# Editing a minibinder against a Xenorhabdus bacteriocin

The target was a bacteriocin from Xenorhabdus, or possibly one domain of it.

Target sequence: MKELTIIELEQVAGGAFDWHKAIKVGIHVLDKAINNTVDFLTKEGYISKDLGGFIKGEADALEKFGCDIIDSFDDK

Starting binder sequence: SIKMQKRFAKIIITIYGIIKIKRTIKAIRADYNKKKHDEEMEEKEEKAIEIIIKNGIKAIIEVFEAIDNA

All structures and binding effects described here were computed, not measured.

1. The first candidate edited the starting binder, the initial baseline, with Ile13 to Val and Thr24 to Ala. The old residues lay against target Ile23 and Ile55, respectively. Predicted binding was essentially unchanged, and the baseline stood. Val13 still met Ile23, while Ala24 only grazed Ile55, suggesting that the trimmed atoms contributed little.

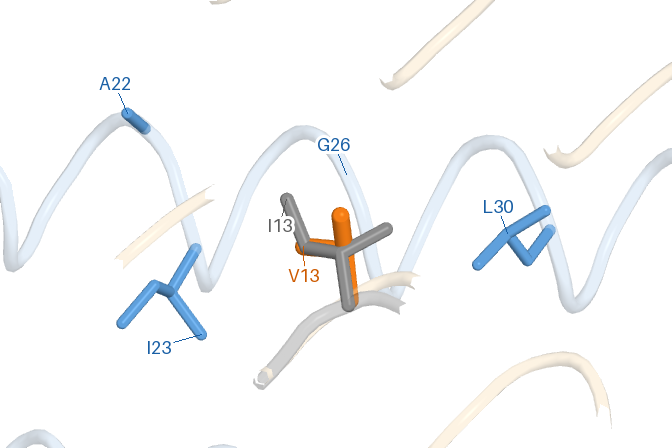
Ile13 to Val, with the old side chain gray, the new one orange, and target Ala22, Ile23, Gly26 and Leu30 blue. Here and below, any dashes link polar atoms that lie close in one sampled model; the text follows the consensus of the predictions, so the two can differ.

2. Ile51 to Tyr was paired with Glu62 to Tyr. The isoleucine had nestled among target Phe40, Leu41 and Tyr46, and the glutamate had brushed target Thr5. With no appreciable predicted change, neither edit was kept. Tyr51 retained the same neighbors; Tyr62 reached target Lys2, Thr5 and Val29 and hydrogen-bonded to the Lys2 backbone. Hydrogen bonds lost by binder Lys20 and Asn55 may have offset these additions.

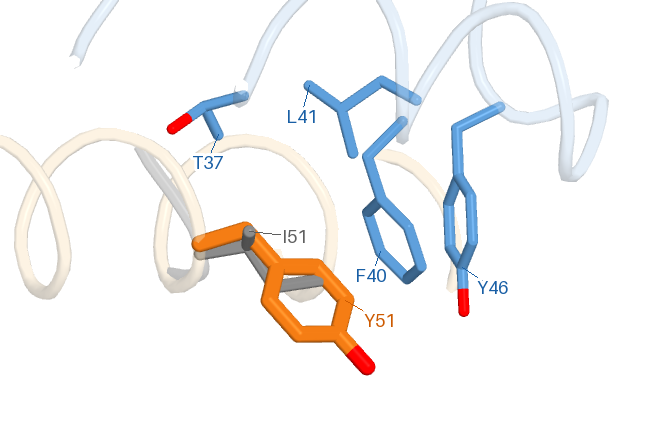
Ile51 to Tyr beside target Thr37, Phe40, Leu41 and Tyr46.

3. Tyr16 to His altered a first-helix residue that touched target Ile27, Leu30 and Leu62 and hydrogen-bonded to the target's Glu63 backbone. A predicted gain made this the new baseline. His16 kept only Ile27 and Leu62, but binder Ile19 and Lys20 now also met Leu62, and the lysine's hydrogen bond moved from the backbone of target Ala59 to that of Ile27. The smaller ring may have let the helix settle more closely.

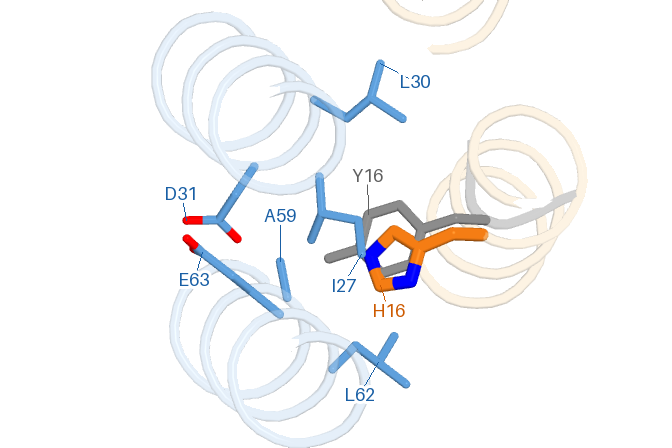
Tyr16 to His among target Ile27, Leu30, Leu62 and Glu63.

4. Near the binder's amino terminus, Gln5 to Tyr accompanied Ala9 to Leu. Gln5 had rested on target Phe17 and Trp19, and Ala9 on target Ile23. The pair brought a predicted loss and was dropped. Leu9 reached target Trp19, Ala22 and Ile23, but Tyr5 kept only Trp19, and binder Lys6 and Phe8 lost their packing. The combined bulk probably disturbed a close fit.

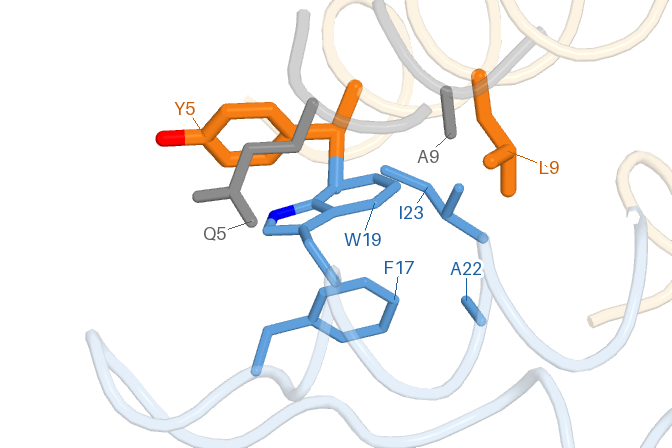
Gln5 to Tyr and Ala9 to Leu near target Phe17, Trp19, Ala22 and Ile23.

5. Ile12 to Val shortened a first-helix side chain lying against target Ile23. The prediction stayed about level, leaving the baseline in place. Valine preserved the contact, so the extra carbon appeared dispensable.

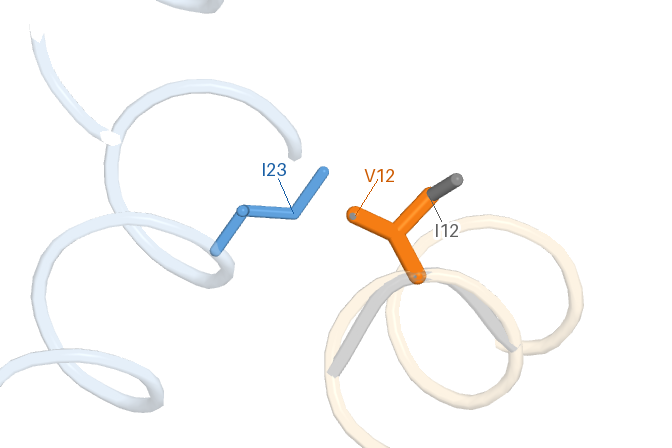
Ile12 to Val beside target Ile23.

6. This candidate edited both helices, with Ile19 to Asp and Ala59 to Tyr. The isoleucine had leaned on target Leu62; the alanine had lightly touched target Leu30 and Ala33. A large predicted loss ruled it out. Asp19 scarcely reached Leu62, Tyr59 met Ala33, and binder Lys20 lost its backbone hydrogen bond to the target. Charge beside a leucine and crowding by the new ring were both plausible causes.

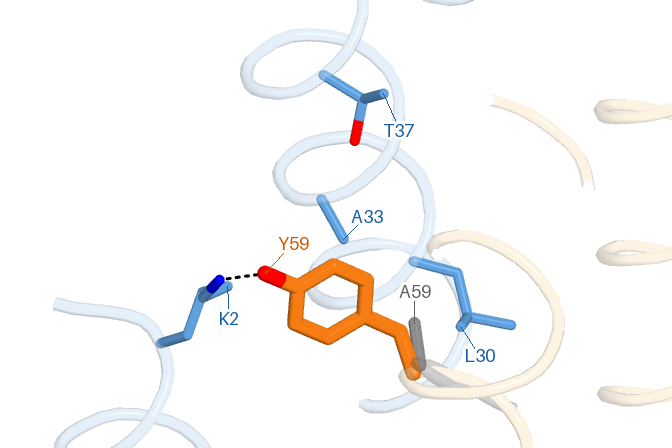
Ala59 to Tyr near target Leu30, Ala33 and Thr37.

7. Ile13 to Glu replaced a side chain in contact with target Ile23, Gly26 and Leu30. The predicted loss was large, and the edit was discarded. The binder could no longer be placed reliably on the target, probably because burying a carboxylate in this nonpolar patch would strip away its water without compensation.

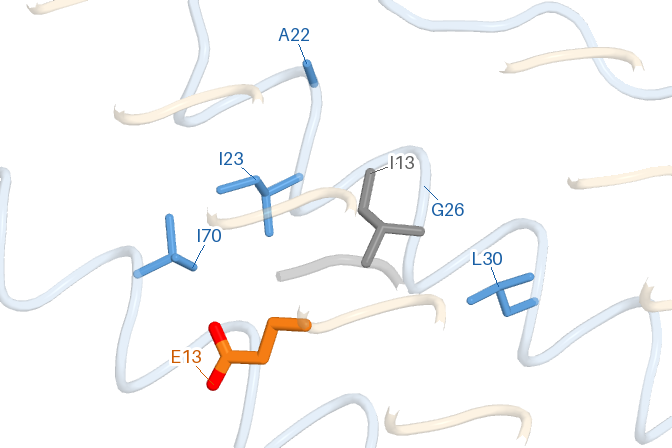
Ile13 to Glu, overlaid on the baseline's pose, near target Ile23, Gly26 and Leu30.

8. In the second helix, Asn55 to Tyr exchanged a residue that both touched and hydrogen-bonded to target Thr37. Neither gain nor loss was predicted, so asparagine stayed. Tyr55 kept the packing without the hydrogen bond, suggesting that the bond was not essential.

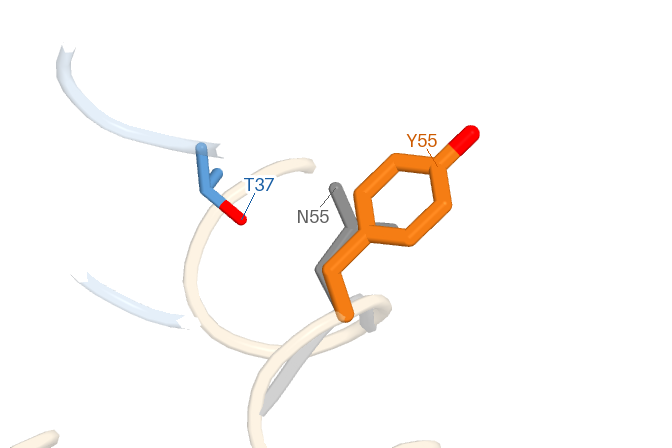
Asn55 to Tyr beside target Thr37.

9. Ala59 to Leu enlarged the binder residue that skimmed target Leu30 and Ala33. It gave a predicted loss and was set aside. Leu59 engaged target Val29, Leu30 and Ala33, but binder Ile51, Asn55 and Ile60 lost packing against target Phe40, Thr37 and Leu30, respectively. The larger side chain seemed to wedge the second helix away.

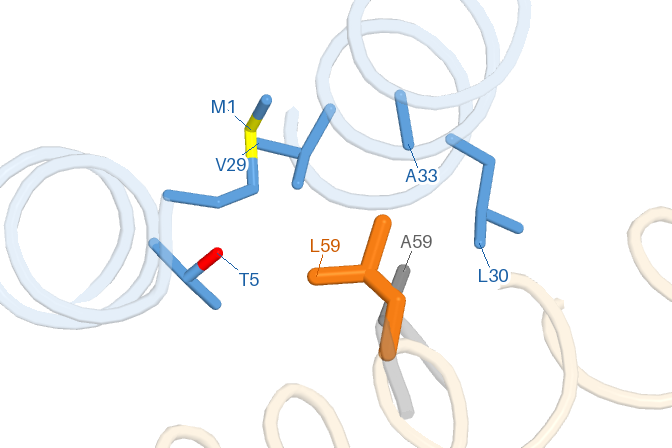
Ala59 to Leu among target Val29, Leu30 and Ala33.

10. Ile28 to Lys changed a first-helix residue loosely surrounded by target Leu41, Ile47, Leu51 and Ile55. The result was a predicted loss, and isoleucine was retained. Lys28 grazed only Leu51, and binder Tyr32 lost its hydrogen bond to the target's Tyr46 backbone. Even loosely filled, this hydrophobic site apparently suited a branched hydrocarbon better than a charge.

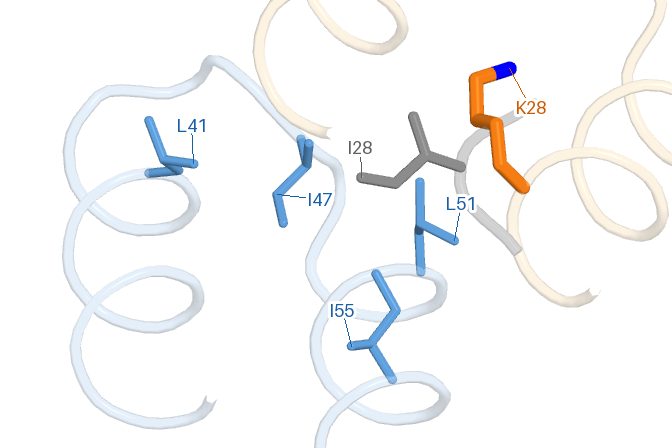
Ile28 to Lys among target Leu41, Ile47, Leu51 and Ile55.

11. Ile28 to Ala, at that same site, came with Ala70 to Val at the binder's tail, where alanine touched target Phe17. Together they produced a predicted loss and were not kept. Val70 added target Leu9, Ala28 brushed only target Leu51, and binder Ile52 parted from target Thr37. An underfilled site around position 28 was a possible cause, though the edits were not separated.

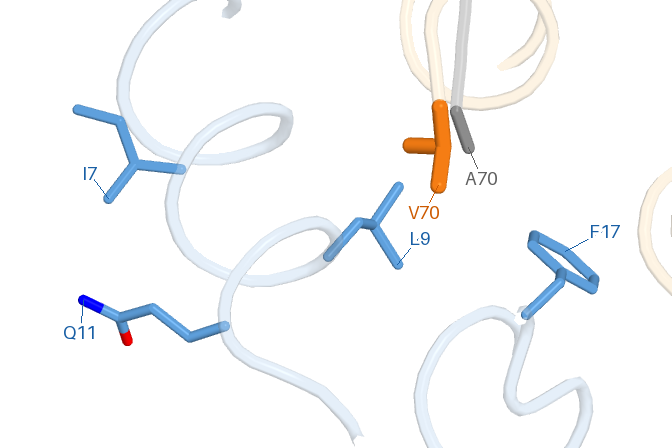
Ala70 to Val near target Leu9 and Phe17.

12. His16 to Leu was combined with Arg23 to Lys. The histidine had contacted target Ile27 and Leu62, and the arginine had formed a salt bridge with target Glu58. A predicted loss left the baseline intact. Leu16 held only Ile27, and Lys23 found no stable partner despite its conserved charge. The ring's shape, the arginine's reach, or both may have mattered.

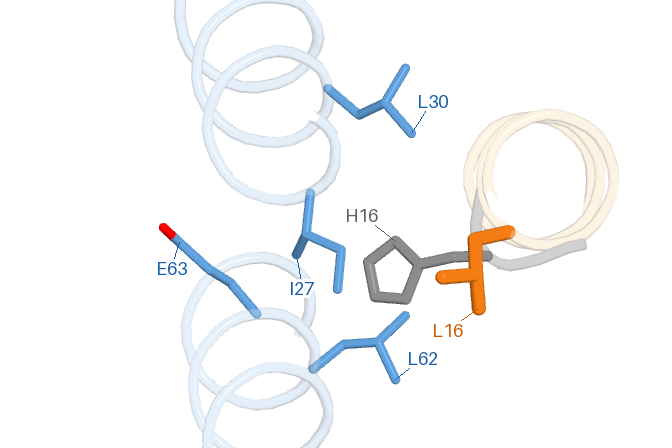
His16 to Leu among target Ile27, Leu30, Leu62 and Glu63.

13. Ile19 to Val trimmed a side chain resting on target Leu62. Predicted binding held about steady, and the edit was not adopted. Val19 still reached Leu62, so a smaller hydrophobic residue seemed sufficient.

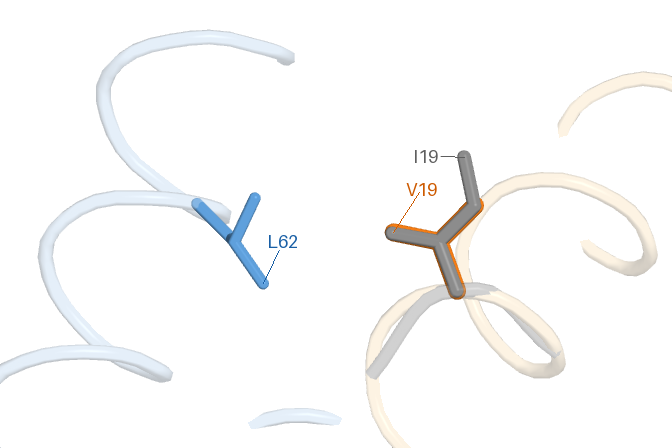
Ile19 to Val beside target Leu62.

14. Ile57 to Leu and Lys58 to Asn altered second-helix residues that had no persistent contact with the target. No real change was predicted, and the baseline remained. The replacements did not engage the target either, which probably explained the indifference.

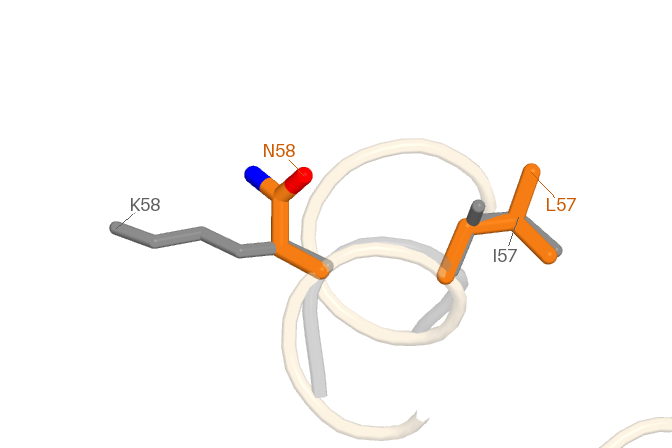
Ile57 to Leu and Lys58 to Asn, with no target residue near enough to draw.

15. Tyr32 to Asp was joined by Ala70 to Lys. Tyr32 had hydrogen-bonded to the backbone of target Tyr46, and Ala70 had sat against target Phe17. The candidate was rejected on a predicted loss. Asp32 made no lasting contact, Lys70 met target Ala13 instead, and binder Ala48 and Ile51 lost target Tyr46 and Phe40, respectively. Either edit could have loosened its end of the interface.

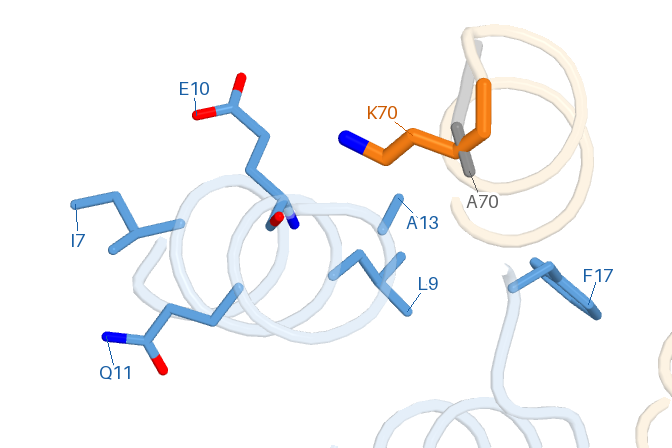
Ala70 to Lys near target Leu9, Ala13 and Phe17.

16. Ile12 to Val, beside target Ile23, returned with Lys20 to Ala. The lysine had touched target Asp31, Ala59 and Leu62, forming a salt bridge with Asp31 and a hydrogen bond to the target's Ile27 backbone. The pair yielded a predicted gain and became the baseline. Val12 kept its contact, while Ala20 only skimmed target Ile34 and Leu62. Because the valine edit alone had been neutral, the gain probably came from position 20. The contacts did not explain it, although confining a long, charged side chain may have cost more than its bonds repaid.

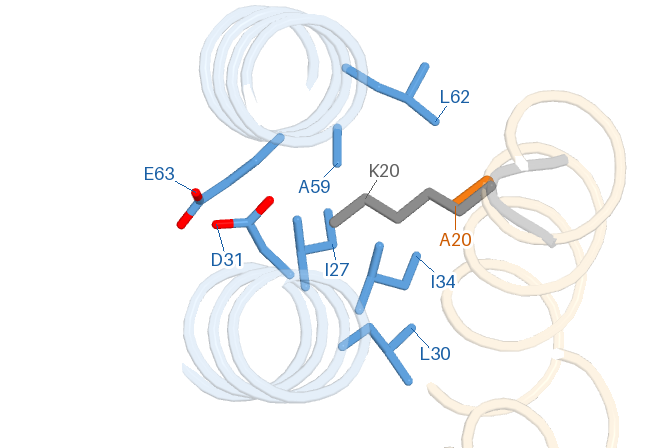
Lys20 to Ala among target Ile27, Asp31, Ile34, Ala59 and Leu62.

17. Ile13 to Val was tried with Ile25 to Val. Ile13 had lain against target Ile23, whereas Ile25 had no regular target partner. The prediction was much the same, and neither edit was carried forward. Val13 maintained its contact and Val25 remained unengaged, consistent with both positions tolerating a shorter hydrophobic residue.

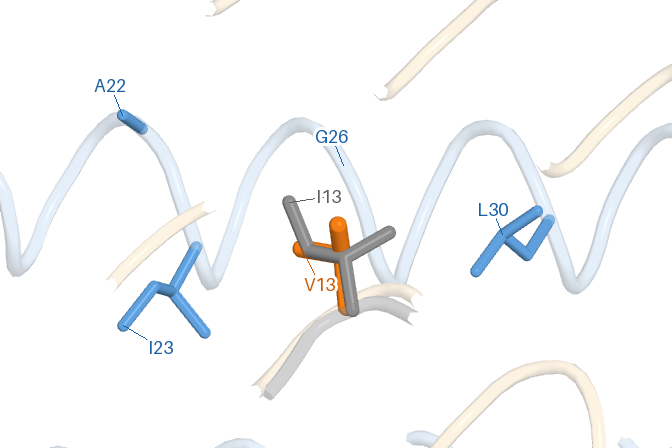
Ile13 to Val near target Ala22, Ile23, Gly26 and Leu30.

The best design was candidate 16, which carried Ile12 to Val, Tyr16 to His and Lys20 to Ala and showed a large predicted gain over the start.

Final binder sequence: SIKMQKRFAKIVITIHGIIAIKRTIKAIRADYNKKKHDEEMEEKEEKAIEIIIKNGIKAIIEVFEAIDNA

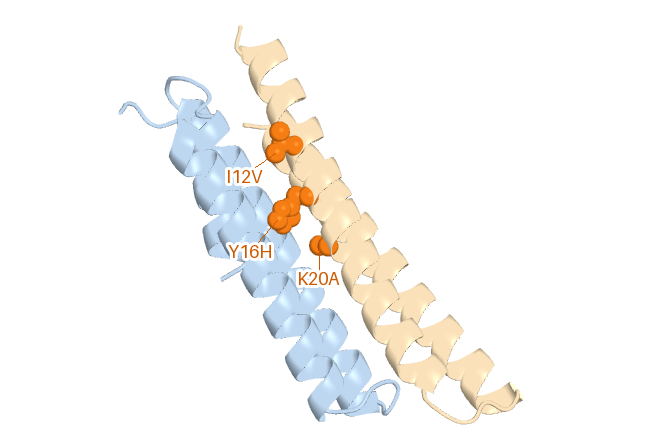
The final complex, with the target pale blue, the binder pale orange, and the changed side chains Val12, His16 and Ala20 as orange spheres.

Overall, the predictions favored two helices presenting closely fitted, mostly nonpolar side chains. On the first, binder positions 12 and 13 met target Ile23 and position 19 met target Leu62; each accepted isoleucine or valine. Histidine was preferred to tyrosine at 16, isoleucine to lysine at 28, and apparently alanine to lysine at 20. On the second helix, binder Ala48, Ile51 and Ile52 covered the patch around target Leu41, while both binder termini gathered at target Phe17. Binder Arg23 and Tyr32 supplied polar contacts that seemed worth preserving, though each was replaced only alongside another edit.

The predictions disfavored charge at binder positions 13 and 28, and possibly 19, as well as added bulk at 59 or at 5 and 9 together. Tyrosine was tolerated at 51, 55 and 62 without benefit. Preserving the fit along each helix appeared to matter more than adding contacts at any one residue.